Scientist: How does a helical binder grip a surface where greasy side chains lie among charged groups and exposed loop backbone? That is the problem at this site on 2-amino-4-hydroxy-6-hydroxymethyldihydropteridine diphosphokinase, from unclassified Candidatus Margulisiibacteriota.

The target sequence is: MIKAFLSLGSNLGDKELNIKKAIEALQTAKGIDIMMVSNCYETLPEGGGRNQPFFLNNAVEILTTLTPHELLEKAQEIESNLGRTNKNDYSPRIIDIDIVLYGEDIIIEEDLTIPHPLMHERLFVLEPLYEIAPDAIHPVMGETVEKLLHQLQNGYGIYN

The starting 87-residue minibinder is: MSLKEEIEKAKEKLKKLEKEAKDEESKRIVKKIKYFLYLLTRYQKREEEAENSGNPKERKSYKNRIEIFFARLKYLIAKLEKLLKNQ

Folding the sequences together gives this model.
Amino acid sequence: MIKAFLSLGSNLGDKELNIKKAIEALQTAKGIDIMMVSNCYETLPEGGGRNQPFFLNNAVEILTTLTPHELLEKAQEIESNLGRTNKNDYSPRIIDIDIVLYGEDIIIEEDLTIPHPLMHERLFVLEPLYEIAPDAIHPVMGETVEKLLHQLQNGYGIYN
Amino acid sequence: MSLKEEIEKAKEKLKKLEKEAKDEESKRIVKKIKYFLYLLTRYQKREEEAENSGNPKERKSYKNRIEIFFARLKYLIAKLEKLLKNQ
């Protein structure tokens, strides 16, 4: 079994309920065991225009027997079932499920990048992840989640 | 030489070094270099978008990130070169 971290987000409807339903779907998925669930955090849309609805985000630690691509497929299936069951698909998705870390894997593919790109710059990823796994290591940056969050909050670019 | 030109030169150098990377340590460093090149490509695109939309603060922010991550990339390339020459 491999330890992985997911970032969940919602910016439409009952955001807390949407995240709760996504977690319930993950709990019932074959090959996924949920280990830790963070609190939810409110954030403004990254890089979006003014007057965008805020996001509600959390982080989930799992143990999984699924491969990175199987986990991606499961996440996309849950997103579709929760968001794409709306009658009109003209709006943003109700739920986003992103793979942030998958063990120590480094994957750069057209449809999948792990560690999730730009996670090191996103408070809505790092704050929830810090709550449940401050010692988790970014396999490319070589830094803990705690240190990445501290660097982001202080505005420093640090390299060695 | 411009930072953009240095990044392209680094891409060319990686293509040569990757062919020589045979052990797991060298291959993993290649993956890290590829990840940083992927990030730099995204930052360059966002810098261009910020420039085209007339957002100088955001453009400068992406330019600073490009400089920081290119320095980390150069460190990894130098580490890979040393590793390959010392085997």

Colleague: All structures and binding effects here are computed, not measured. The binder meets the site with its second and third helices. Each candidate modifies the parent sequence, meaning the best design so far.

Scientist: What does Glu49Asp+Ile68Phe do to the binder?

Colleague: It is expected to help, and becomes the parent sequence. On helix 3, Ile68 only grazes target Gly157, whereas Phe68 rests against target Ile158, as binder Arg65 and Phe69 now do. Position 49 makes no lasting contact, so the added packing is the likelier cause, though neither substitution is isolated.

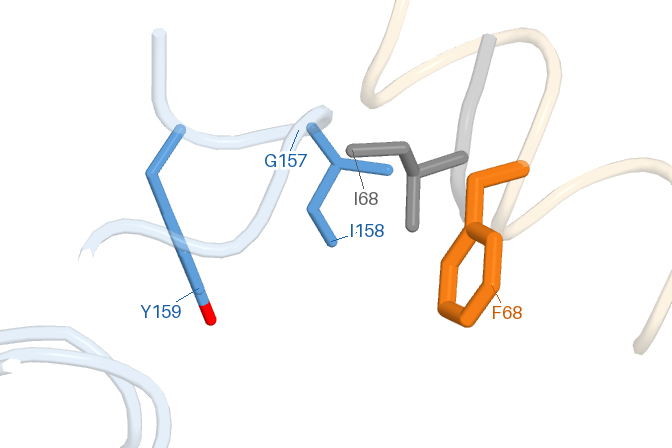
Ile68Phe beside target Gly157, Ile158 and Tyr159, with the old side chain gray, the new orange and target residues blue. Here and below, any dashes link polar atoms that lie close in one sampled model; the description keeps to bonds found in a majority of the models.

Scientist: And Lys31Met+Phe69Arg?

Colleague: Predicted affinity falls sharply. Position 31, on helix 2, still touches target Ile106. On helix 3, Arg69 keeps target Met141 but loses Ile158, suggesting that a charge suits this nonpolar patch poorly.

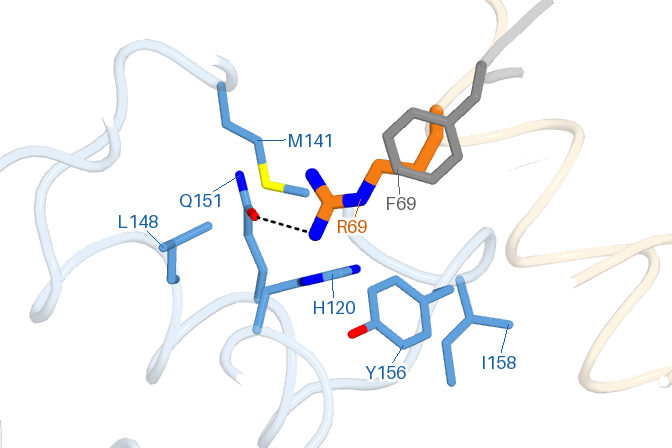
Phe69Arg near target His120, Met141 and Ile158.

Scientist: What about Lys31His+Tyr35Arg?

Colleague: The calculation strongly disfavors it, and cannot place the binder reliably. In the parent sequence, Tyr35 on helix 2 nestles among target residues including Ile108, Pro115 and Val140, and hydrogen-bonds to Pro115's backbone. Losing that ring is a plausible cause.

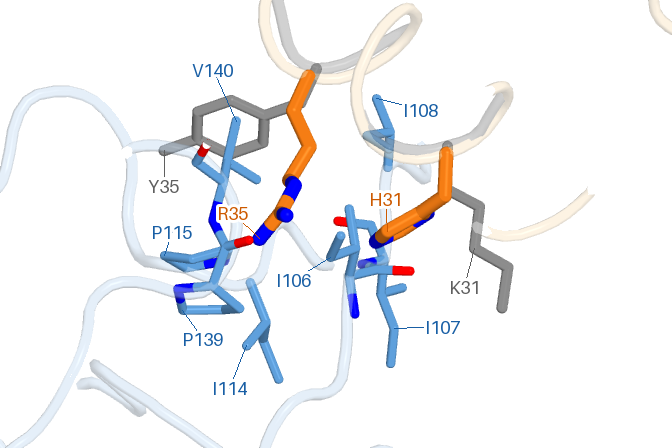
Lys31His+Tyr35Arg overlaid on the parent pose, near target Ile106, Ile108, Pro115 and Val140.

Scientist: How does Arg42Trp+Phe68Ile fare?

Colleague: Predicted affinity hardly moves, so the parent sequence stays. Position 42, on helix 2, trades target Pro117 for Leu118, and position 68 trades target Ile158 for Tyr156. Phe68 thus appears dispensable, at least alongside Trp42.

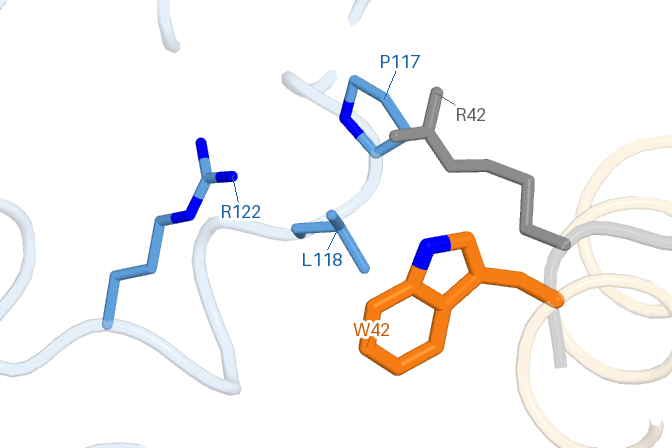
Arg42Trp near target Pro117, Leu118 and Arg122.

Scientist: What happens with Phe36Tyr+Tyr75Asp?

Colleague: This is predicted to be advantageous, and both substitutions join the parent sequence. Tyr36, on helix 2, covers target Val140 and Met141 just as phenylalanine does, while position 75, on helix 3, has no stable contact either way. The contacts don't explain the gain.

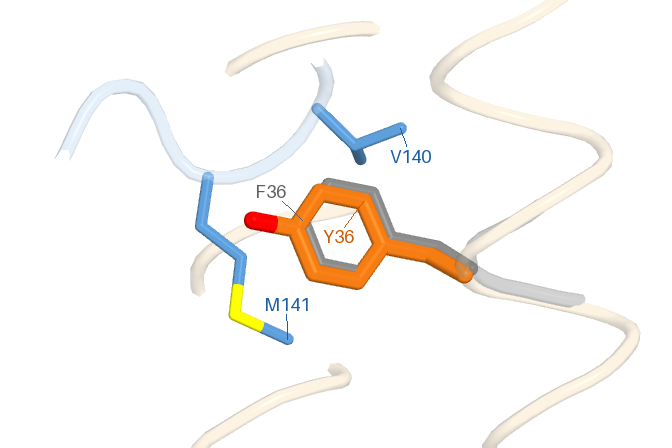
Phe36Tyr beside target Val140 and Met141.

Scientist: And Lys34Glu+Tyr43Asp, both on helix 2?

Colleague: That is expected to hurt badly. Tyr43 lies against target Leu118 and Glu121 and hydrogen-bonds to His120 and Glu121. Aspartate gives this up and puts a negative charge near Glu121, probably repelling it. Position 34 only brushes target Ile108 in either form.

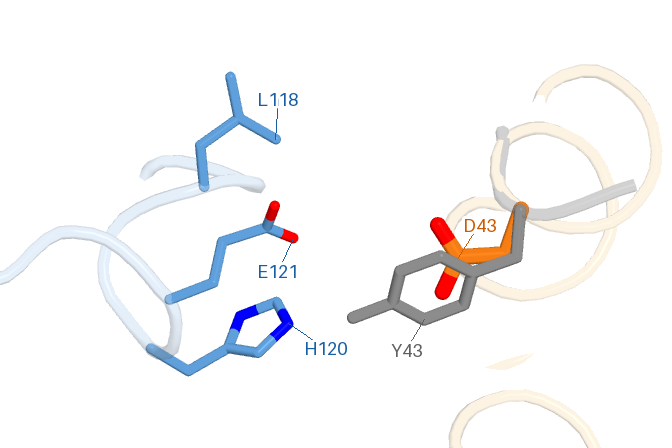
Tyr43Asp near target Leu118, His120 and Glu121.

Scientist: What of Glu20Gln+Ser61Phe?

Colleague: It is expected to be a weaker binder. Position 20, on helix 1, has no steady target partner. Ser61, on helix 3, skims the target's last three residues; Phe61 makes no lasting contact, and binder Arg65 loses its packing and backbone hydrogen bond with target Ile158. The target's tail may be disturbed.

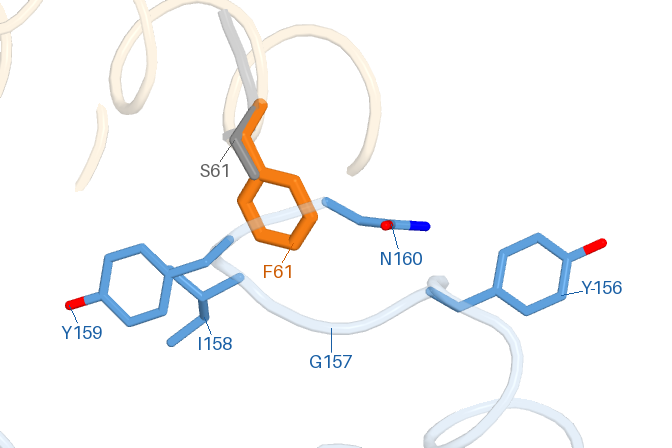
Ser61Phe near target Ile158, Tyr159 and Asn160.

Scientist: Suppose the pair is Lys31Leu+Ser61Phe?

Colleague: Predicted affinity falls again. Leu31 preserves the contact with target Ile106, while Phe61 grazes the tail and binder Arg65 lets go of target Ile158 and Tyr159. Suspicion falls on the shared Ser61Phe, though it never appears alone.

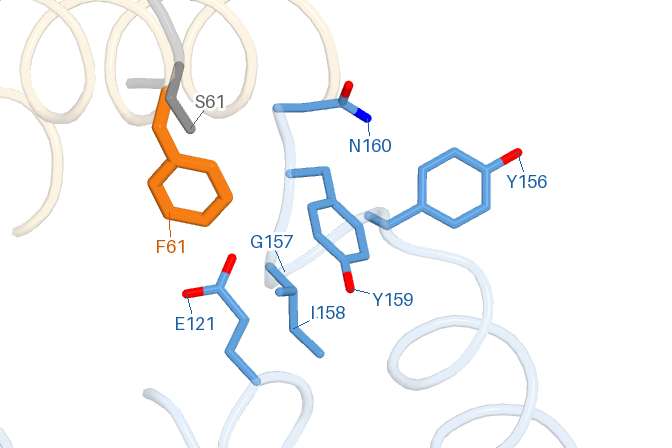
Ser61Phe near target Tyr156, Gly157 and Ile158.

Scientist: And Tyr36Met+Ser61Leu?

Colleague: The calculation disfavors it. Met36 keeps target Val140 but loses Met141, and Leu61 finds no steady partner. Binder Phe68 also leaves target Ile158, so thinner packing in either region could be responsible.

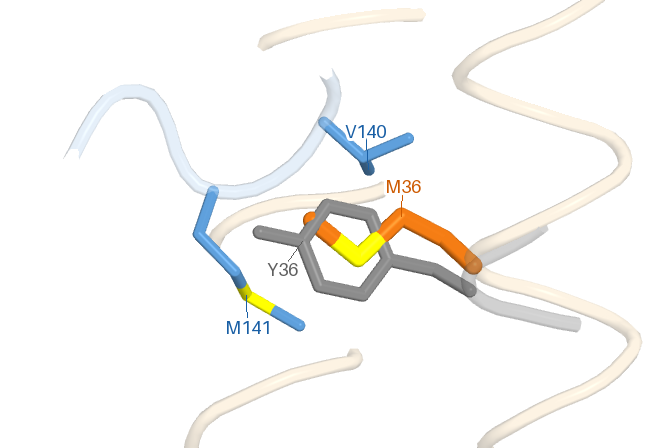
Tyr36Met beside target Val140 and Met141.

Scientist: What does Tyr43Trp+Arg65Lys do?

Colleague: It is predicted to be very damaging. Trp43 still hydrogen-bonds to target Glu121 but loses the bond to His120 and the contact with Leu118. Lys65 retains the salt bridge to target Glu121, but exchanges Ile158 and Tyr159 for a hydrogen bond to Tyr156. Preserving aromaticity and charge seems insufficient when shape changes.

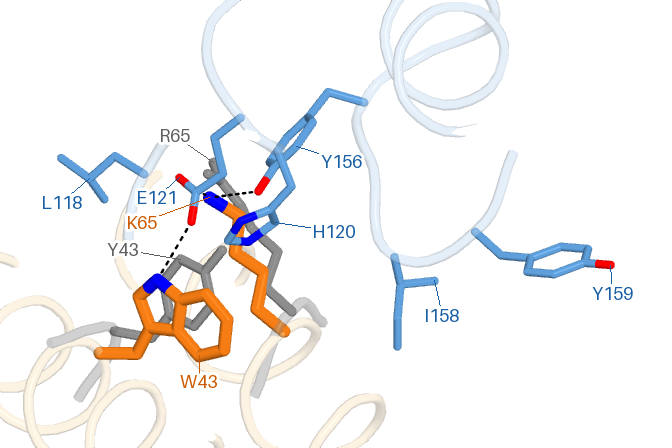
Tyr43Trp+Arg65Lys near target His120, Glu121, Tyr156 and Ile158.

Scientist: How about Tyr38Ile+Ser61Tyr?

Colleague: The pair is predicted to be tolerated, with no gain to carry forward. On helix 2, Ile38 keeps target Ile108 but loses Thr113 and Pro117. Tyr61 meets target Ile158 and hydrogen-bonds to Glu121, perhaps compensating. Bulk alone therefore seems not to be the difficulty at position 61.

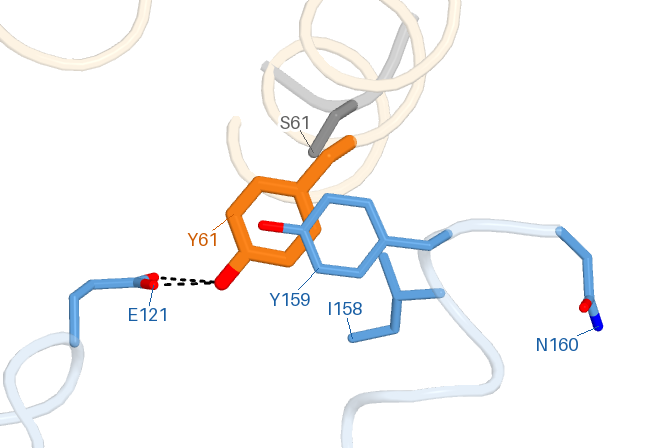
Ser61Tyr near target Glu121 and Ile158.

Scientist: And Arg28Met+Tyr35Thr?

Colleague: Predicted affinity drops steeply, and the binder shifts position. Met28, on helix 2, cannot make arginine's hydrogen bond to the backbone of target Glu104. Little Thr35 retains only target Val140 from tyrosine's many partners. Either loss could loosen this end of the helix.

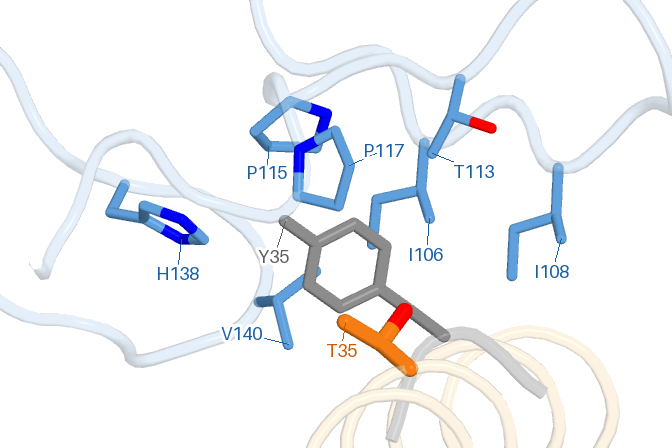
Tyr35Thr near target Ile108, Thr113, Pro115, His138 and Val140.

Scientist: What comes of Arg65His+Phe68Leu?

Colleague: It is expected to hurt. Neither new side chain holds onto the target, so their links to its Glu121, Ile158 and Tyr159 vanish, probably for lack of reach. Binder Arg46 picks up a salt bridge to target Glu121, apparently without making up the difference.

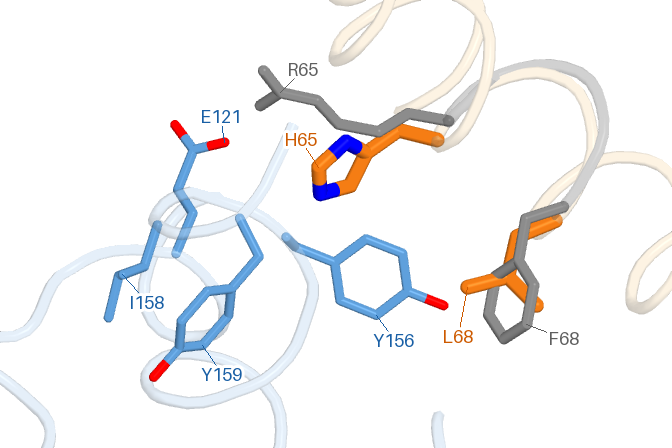
Arg65His+Phe68Leu near target Glu121, Ile158 and Tyr159.

Scientist: And Arg42Tyr+Phe69Tyr?

Colleague: Predicted affinity is about level, and the parent sequence stands. Tyr42 touches target Leu118 instead of Pro117 and removes a positive charge near target Arg122. Tyr69 loses target Ile158 but still covers His120 and Met141, suggesting either ring can serve.

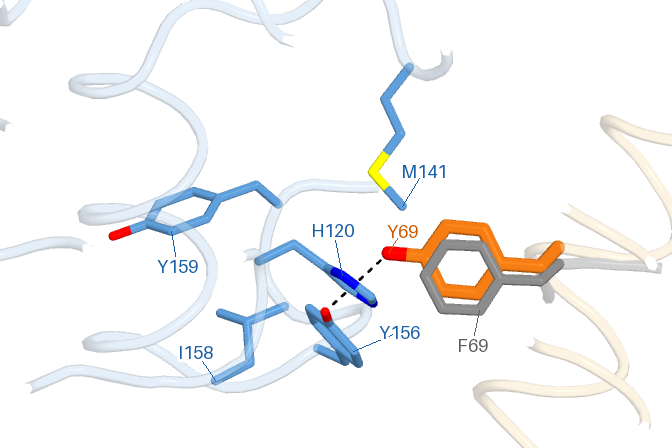
Phe69Tyr near target His120, Met141 and Ile158.

Scientist: What about Tyr35His+Arg65Asn?

Colleague: This is expected to be a much weaker binder. His35 loses target Thr113, His138 and the hydrogen bond to Pro115's backbone. Short, neutral Asn65 forfeits the salt bridge to target Glu121 and scarcely reaches the tail. Both losses probably contribute.

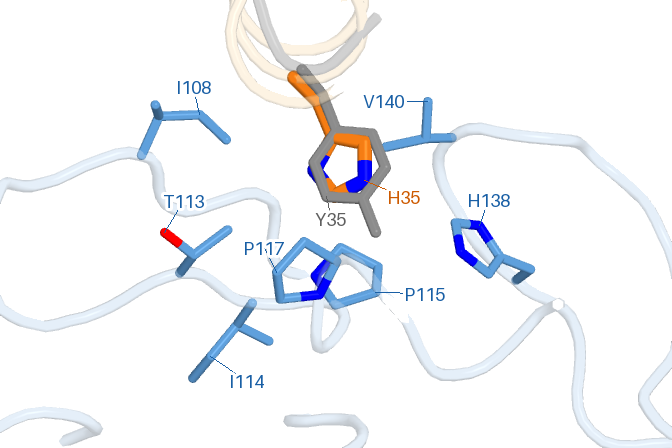
Tyr35His near target Ile108, Pro115, His138 and Val140.

Scientist: How does Leu39Asn+Phe69Leu do?

Colleague: It is heavily disfavored by the calculation. Leu39, on helix 2, sits against target Leu118 and His120; asparagine gains a hydrogen bond to Leu118's backbone but leaves His120. Leu69 only grazes target His120, losing Met141 and Ile158. One new polar bond seems poor payment for that packing.

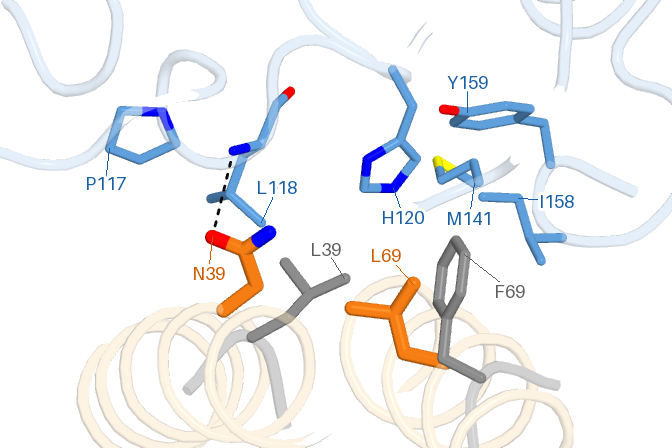
Leu39Asn+Phe69Leu near target Leu118, His120, Met141 and Ile158.

Scientist: And Lys31Ile+Arg42Glu?

Colleague: It is predicted to be neutral, and is not kept. Ile31 adds target Ile108 to Ile106, while Glu42 leaves target Pro117 without pairing with Arg122. Binder Arg65 also loses target Ile158 here, so that loss alone may not explain the Ser61Phe results.

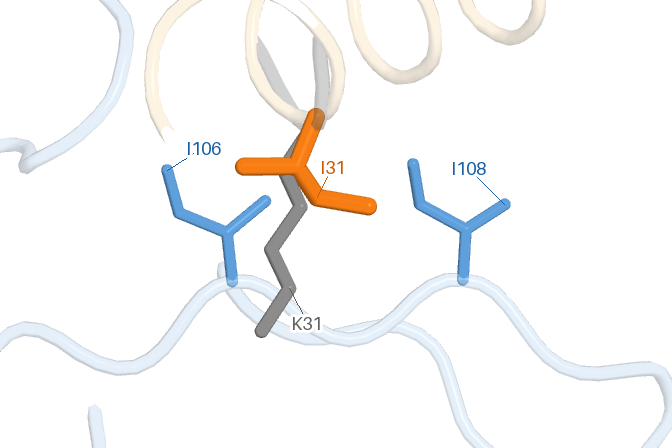
Lys31Ile beside target Ile106 and Ile108.

Scientist: What does Leu39Tyr+Arg65Leu do?

Colleague: It is predicted to be severely damaging, and no dependable pose emerges. Tyrosine may crowd leucine's place beside target Leu118 and His120, and Leu65 cannot form a salt bridge with target Glu121, but there are no new contacts to check this against.

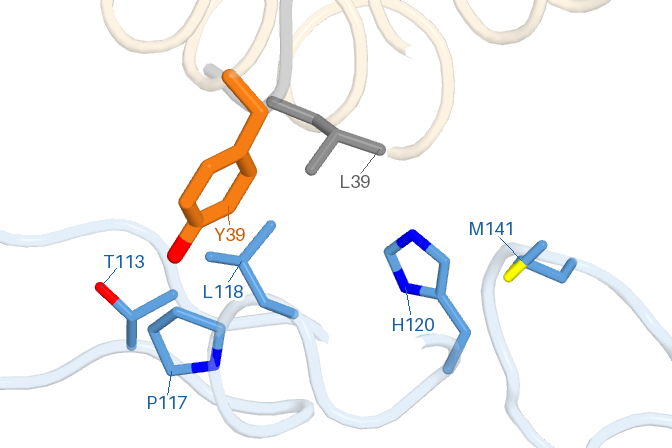
Leu39Tyr near target Pro117, Leu118 and His120.

Scientist: Which design comes out best overall?

Colleague: The one carrying Phe36Tyr+Glu49Asp+Ile68Phe+Tyr75Asp. It is expected to be a far stronger binder than the start, and its interface is modelled with confidence.

Its sequence is: MSLKEEIEKAKEKLKKLEKEAKDEESKRIVKKIKYYLYLLTRYQKREEDAENSGNPKERKSYKNRIEFFFARLKDLIAKLEKLLKNQ

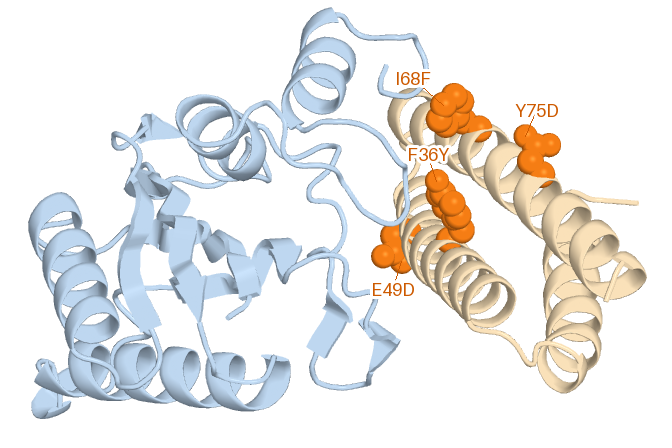
The final complex, with the target pale blue, the binder pale orange and side chains that differ from the start as orange spheres.

Scientist: So what does this target want from a binder?

Colleague: The predictions favor nonpolar packing with well-placed polar groups, though paired substitutions make each assignment an inference. On helix 2, that means Tyr35 reaching the backbone of target Pro115, Tyr36 over target Val140 and Met141, Leu39 against target Leu118 and His120, and Tyr43 bonding to target His120 and Glu121. On helix 3, they favor Arg65 spanning target Glu121 and the tail, an aromatic ring at 69 and, less certainly, Phe68 against target Ile158.

Binder positions 31, 38 and 42 appear more forgiving. The predictions argue against replacing Tyr35 or Arg65, putting an acid at 43, making 39 polar or bulkier, removing the ring at 69, or placing phenylalanine or leucine at 61.